# Mutating a nanobody against a bacterial killer protein

The target is a bacterial killer protein, or possibly one domain of it. The nanobody's site on it consists mostly of loops, with some strand residues, and mixes charged side chains with prolines and aromatic rings.

Target sequence: MIKSIKHKGLKKLFDSGGKNTRGINPDHEDKLRDQLAALDSATDIADMDLPGWRLHPLKGKDKGRHAIWVSGNWRMTFEFENGDAYVVDYEDYH

Starting nanobody: ELQLVESGGGLVQAGGSLTVSCAASGSDEDIPDMGWSRQAPGKERELVAEISYVGRAEYADTVKGRFTISRDNAKNTLYLQMNSLKPEDTAMYYCAAILGDDPDFGKFSYWGQGTQVTVSG

Predicted starting complex, target first:
Amino acid sequence: MIKSIKHKGLKKLFDSGGKNTRGINPDHEDKLRDQLAALDSATDIADMDLPGWRLHPLKGKDKGRHAIWVSGNWRMTFEFENGDAYVVDYEDYH
Amino acid sequence: ELQLVESGGGLVQAGGSLTVSCAASGSDEDIPDMGWSRQAPGKERELVAEISYVGRAEYADTVKGRFTISRDNAKNTLYLQMNSLKPEDTAMYYCAAILGDDPDFGKFSYWGQGTQVTVSG
């Protein structure tokens, strides 16, 4: 289950059941809805391993987090522990 | 600078087996997706197999049941075990990868130079 979301627009999208898209790139809405739904229902990190999502762990300052690809340079990042997701973020990555 | 180096190619008789390997180096991040493609003379390059970071594999119909893709994330090494080889499997085999932040949607961005597999008989 998702326990906390850092990105304000992503939190609004999640808390509204996918209806409030303020602060979300319109081109990403459907993918972010799919990714949030998958993350909220995930019991194991491998449940986030969908085709084209590029699931992988992060290193360095972001050790303990995972990333999945949204579109272009954008990604969803999160900590995942015991079936729960924390500090879910949506960021432009370079 | 992610670099991919294939090895293990060679000449093998039809019905035989061969494993090709790919060593990955020079990446600051773990590699999300990796795969094998092949190109026979005069033909287009075709995807043979791909594998996610956590080990989910997908195969071309032409190799299902005969080929097995695997990866060792600790060694950054990708493998393709090829069984029941046919003359039609003769091709240059290329290792491929994509990183998490690459802009190319649905495409591998990094390629090795290839290793030749030749199946005779």

All structures and changes in binding described here come from computation, not from experiment. Residues are numbered sequentially along each chain, not by an antibody scheme. Each candidate carries one binder mutation and is compared with the parent, the best design so far. CDR1, CDR2 and CDR3 are the nanobody's binding loops.

## Gly100→Leu

Is it true that Gly100→Leu and its parent bind about equally? No, the candidate is predicted to bind worse.

In CDR3, Gly100 only grazes the target's Arg54, His56 and Trp69. With leucine the pose shifts, adding a backbone hydrogen bond to target Arg75 and salt bridges to Arg54. Packing on target Ala46 and Tyr93 and a backbone bond to Arg54 disappear, and these losses may outweigh the gains.

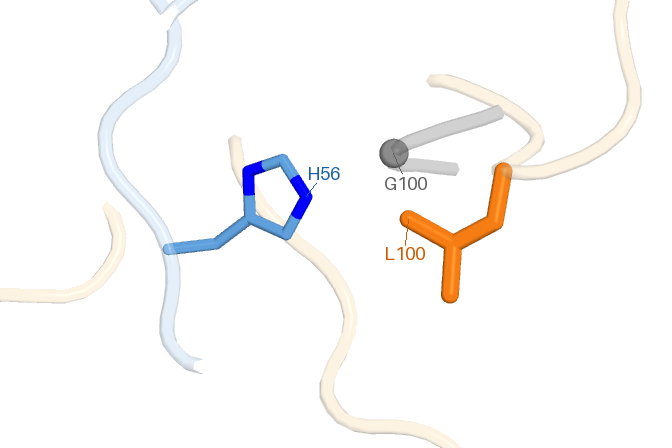
Gly100→Leu near target His56, with the old binder laid onto the new pose, the old residue gray, the new orange and the target blue. In every panel, a dashed line is a polar contact in that particular model; the text follows the consensus of the predictions, so the two can differ.

## Asp30→Val

How does Asp30→Val change binding? It boosts predicted binding, and the candidate becomes the parent.

In CDR1, Asp30 rests against the target's Pro57 and Lys59, forming a salt bridge with the lysine. Valine gives up the bridge, keeps the packing and also reaches target His56. The two rings and lysine's hydrocarbon stem appear to suit a nonpolar neighbor.

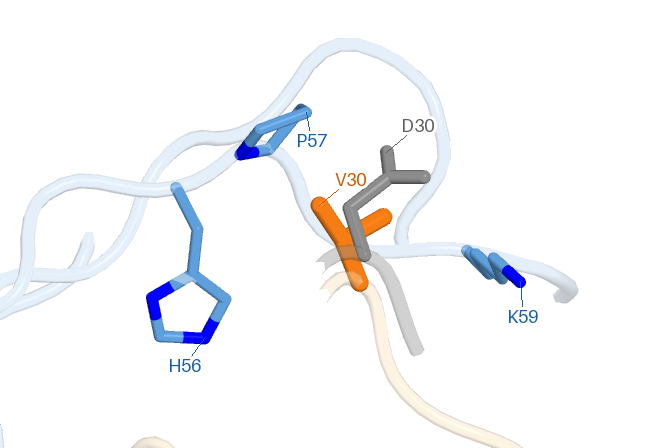
Asp30→Val with target His56, Pro57 and Lys59.

## Glu29→Trp

Is it true that Glu29→Trp costs some binding? Yes, the model has it losing binding.

Glu29 in CDR1 packs against the target's Tyr93 and hydrogen-bonds to it, whereas tryptophan merely brushes target Lys59. CDR3 contacts also rearrange: despite new ones, binder Leu99 and Gly100 lose their backbone bonds to target Arg54, and binder Asp101 leaves Tyr93.

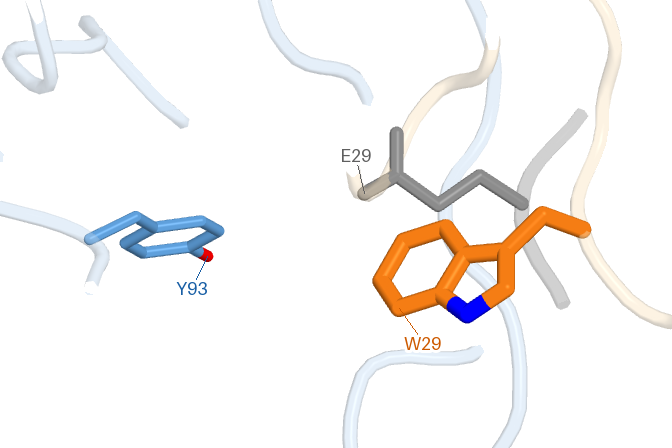
Glu29→Trp with target Tyr93.

## Ser52→Gly

Does Ser52→Gly cost us anything? Yes, predicted binding falls.

Glycine lacks the hydroxyl of this CDR2 serine, and the hydrogen bond to the target's Asp49 goes. Binder Arg56 also loses its salt bridge to Asp49, while binder Asp33 brings a like charge close. New contacts with target Leu55 and Lys59 apparently cannot compensate.

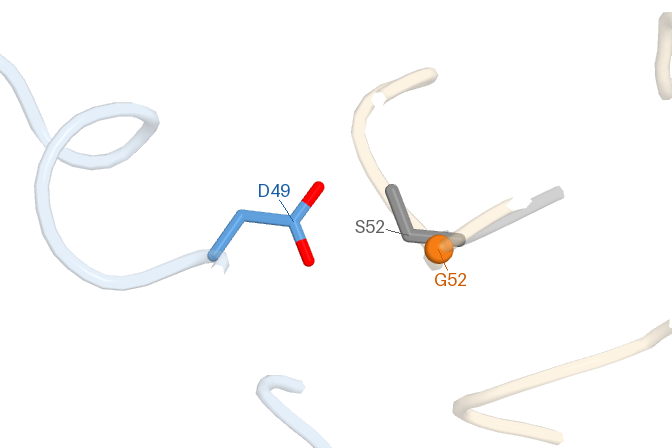
Ser52→Gly with target Asp49.

## Glu29→Leu

Is binding better after Glu29→Leu, or not? It is not: computed binding is worse.

Leucine's side chain cannot replace glutamate's hydrogen bond to the target's Tyr93, and it only skims target Lys59. The same CDR3 contacts vanish as with tryptophan, suggesting that bulk alone is not the problem.

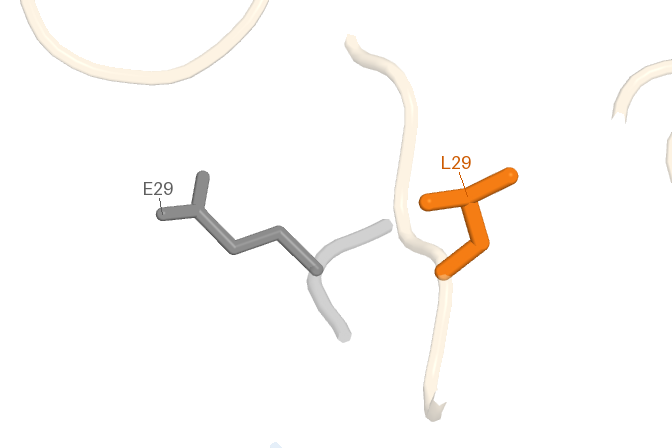
Glu29→Leu, with the old binder laid onto the new pose and no target residue near enough to draw.

## Glu29→Tyr

Do Glu29→Tyr and the parent bind about equally? No, the candidate is expected to bind far worse.

Tyrosine also fails to engage the target's Tyr93, the same CDR3 contacts go, and this time the pose shifts. All three replacements suggest that glutamate helps hold a favorable arrangement of the loops in this parent.

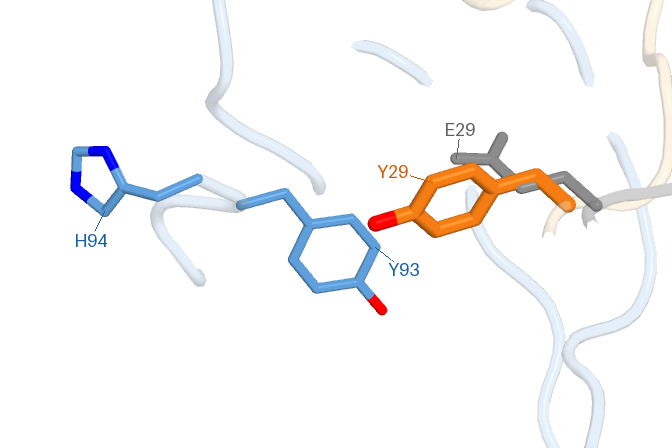
Glu29→Tyr with target Tyr93 and His94.

## Asp102→Trp

What does Asp102→Trp do to binding? It erodes it in the prediction.

This CDR3 position trades a backbone hydrogen bond to the target's Arg54 for packing against it. Binder Leu99 and Gly100 lose their bonds to Arg54 too, and binder Asp101 leaves target Tyr93. The large ring may disturb how the loop lies.

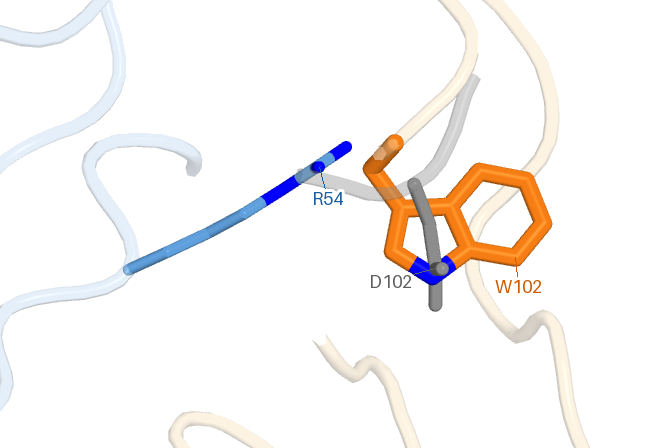
Asp102→Trp with target Arg54.

## Pro32→Val

Would Pro32→Val cost the nanobody some binding? No, it gains predicted binding and is carried forward.

Like proline, valine at this CDR1 position lies against the target's Arg54 and His56. The pose shifts, however: binder Asp33 gains packing and a salt bridge with Arg54, and binder Asp28 gains a backbone hydrogen bond to target Lys59. These may outweigh binder Val30 leaving His56 and the loss of CDR3 backbone bonds to Arg54.

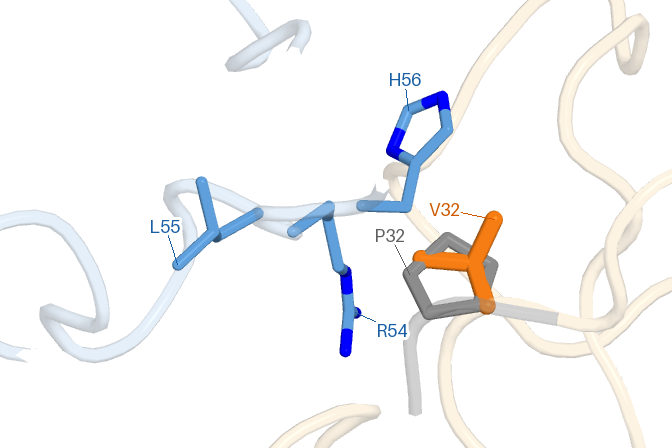
Pro32→Val with target Arg54, Leu55 and His56.

## Phe105→Trp

Is there a price for Phe105→Trp? Yes, a large loss of modelled binding.

Phe105 in CDR3 sits among the target's Arg54, His56, Trp69 and Arg75. Tryptophan keeps these contacts and adds target Ala67, but backbone hydrogen bonds from binder Gly100 and Pro103 to target Arg75 and Asn73, respectively, break. The larger ring may wedge the loop away.

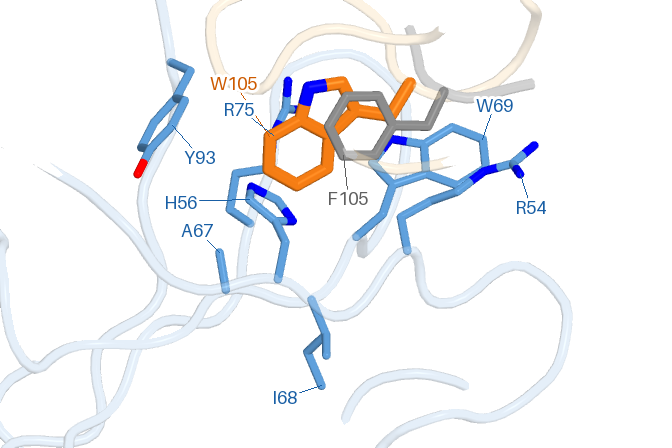
Phe105→Trp amid target residues including Arg54, His56, Ala67, Trp69 and Arg75.

## Phe105→Leu

Does binding improve with Phe105→Leu, or not? It is predicted to improve, making this the new parent.

Leucine gives up the target's His56 but still packs against Arg54, Trp69 and Arg75 and keeps its backbone hydrogen bond to Arg54. Binder Gly106 gains another to that arginine. A smaller hydrophobic side chain plausibly lets the backbone settle closer.

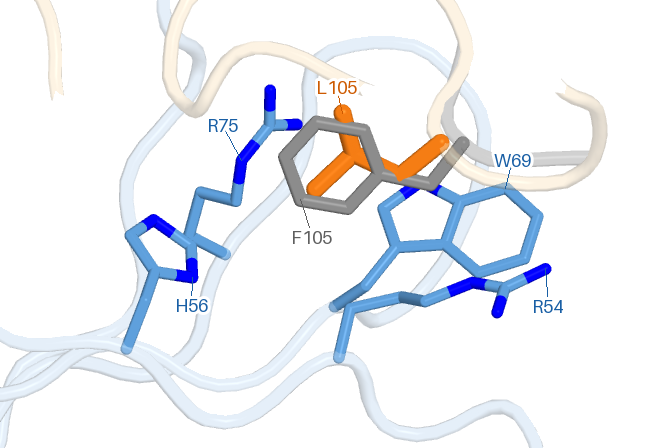
Phe105→Leu with target Arg54, His56, Trp69 and Arg75.

## Glu58→Ile

Is it true that Glu58→Ile binds about as well as the parent? Yes, the predictions are about equal, and the parent stays.

Glu58 in CDR2 hardly reaches the target's Pro51, and isoleucine makes no lasting contact, so little seems to be at stake here.

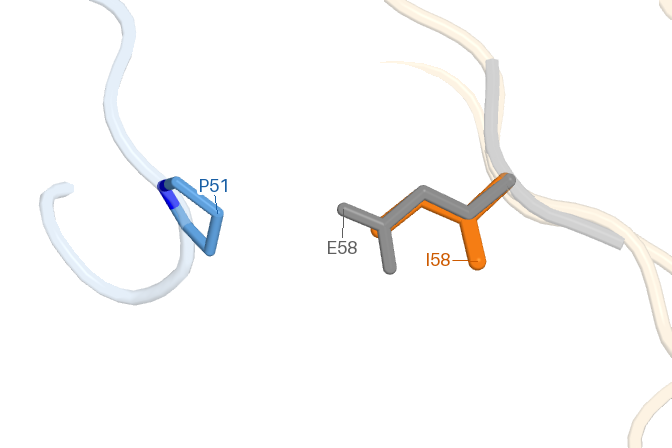
Glu58→Ile with target Pro51.

## Arg56→Val

How does Arg56→Val affect binding? It sharply erodes computed binding.

Arg56 in CDR2 lies against the target's Asp49 and Pro51, forming a salt bridge with Asp49 and a hydrogen bond to its backbone. Short, uncharged valine retains only the Asp49 packing, which likely explains the drop. Binder Gly106 also loses its bond to target Arg54.

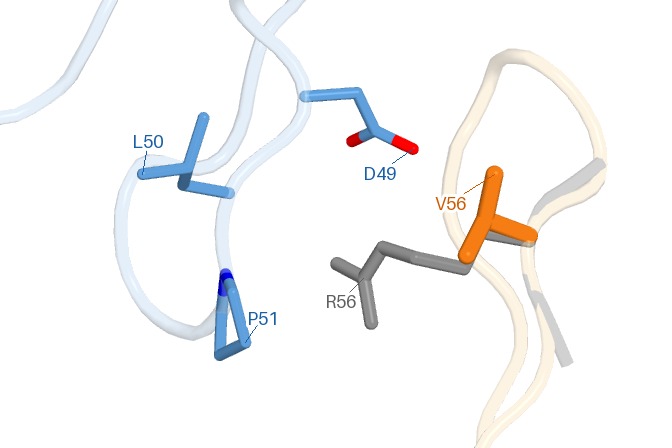
Arg56→Val with target Asp49, Leu50 and Pro51.

## Asp104→Asn

Is it true that Asp104→Asn sacrifices some binding? No, predicted binding stays about the same, and the parent is kept.

Either residue at this CDR3 position makes only glancing contact with the target's Trp69 and Gly72, so the charge appears to matter little.

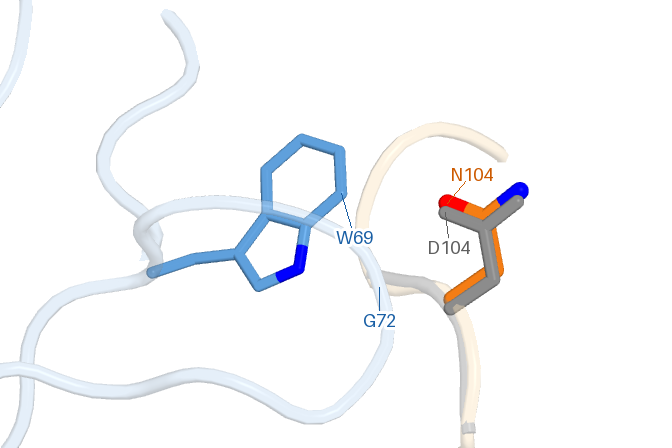
Asp104→Asn with target Trp69 and Gly72.

## Val30→Glu

Does Val30→Glu cost us any binding? Yes, a loss is predicted.

Glutamate keeps the packing against the target's Pro57 and Lys59 and adds a salt bridge, but binder Asp28 loses its backbone bond to Lys59. The bridge may not repay the cost of stripping water from a charged group.

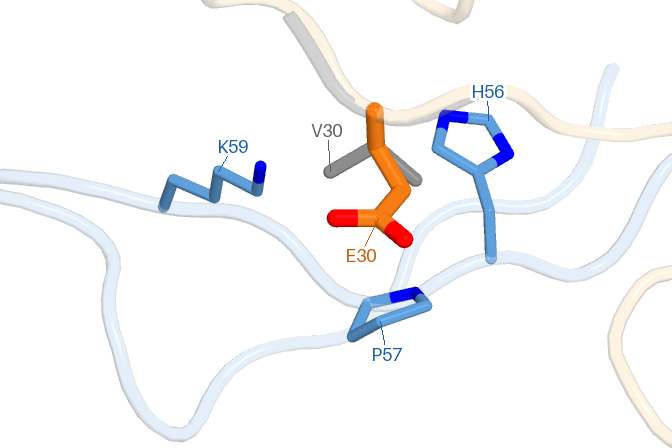
Val30→Glu with target His56, Pro57 and Lys59.

## Val32→Asn

Is binding better after Val32→Asn? No, it is far worse in the model.

Asparagine still packs against the target's Arg54 and His56 and adds hydrogen bonds to both, while binder Gly106 loses its bond to Arg54. The contacts alone do not explain so large a drop, though burying a polar amide may be costly.

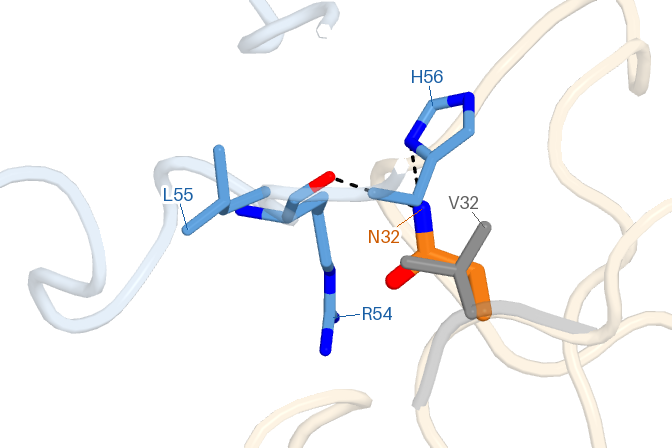
Val32→Asn with target Arg54, Leu55 and His56.

## Val30→Asp

Are Val30→Asp and the parent about equal in binding? No, the candidate is predicted to bind worse.

Restoring aspartate recovers the salt bridge to the target's Lys59, but packing on target Pro57 goes, as does the bond from binder Gly106 to target Arg54. Nonpolar packing again seems worth more here than charge pairing.

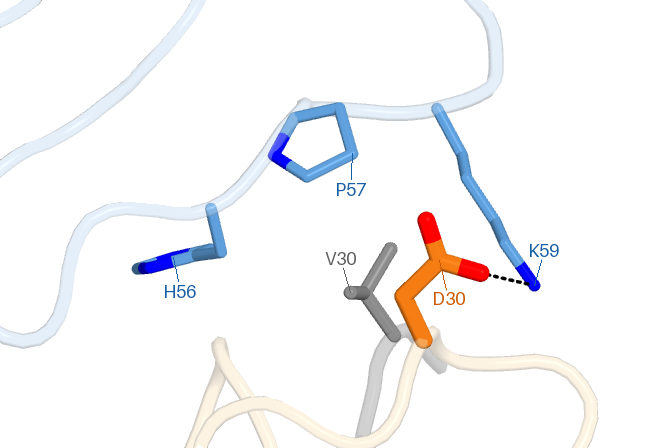
Val30→Asp with target His56, Pro57 and Lys59.

## Asp30→Val/Pro32→Val/Phe105→Leu

The best design carries these three mutations. It is predicted to bind far better than the starting nanobody, and its interface is modelled with confidence.

Final sequence: ELQLVESGGGLVQAGGSLTVSCAASGSDEVIVDMGWSRQAPGKERELVAEISYVGRAEYADTVKGRFTISRDNAKNTLYLQMNSLKPEDTAMYYCAAILGDDPDLGKFSYWGQGTQVTVSG

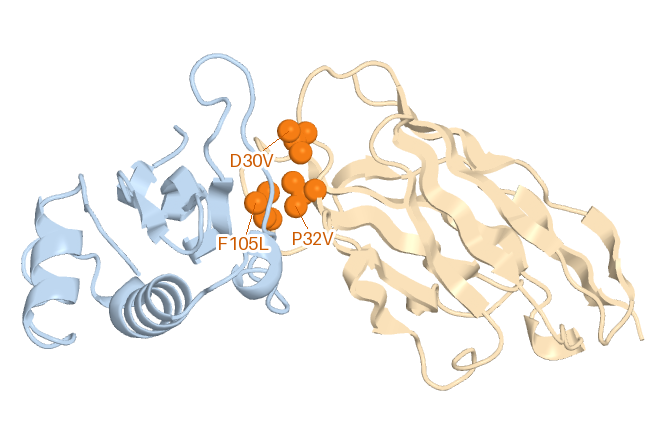
The final complex, with the target pale blue, the binder pale orange and the side chains of Asp30→Val/Pro32→Val/Phe105→Leu as orange spheres.

## What this target wants

The predictions favor compact hydrophobic side chains at binder positions 30, 32 and 105: valine against target Pro57 and Lys59, valine against Arg54 and His56, and leucine among Arg54, Trp69 and Arg75.

Polar contacts surround this packing. The target's Asp49 favors the binder's Ser52 hydroxyl and long, positive Arg56. Target Arg54 pairs with binder Asp33 and Glu50, while the CDR3 backbone bonds to target Arg54, Asn73 and Arg75. Binder Glu29 outperforms its tested replacements, although its contact with target Tyr93 is not evident in the final interface. Binder positions 58 and 104 tolerate the changes tried.

On the binder, the predictions argue against acids at 30, asparagine at 32, leucine at 100 and tryptophan at 102 or 105, even when they bring a new contact.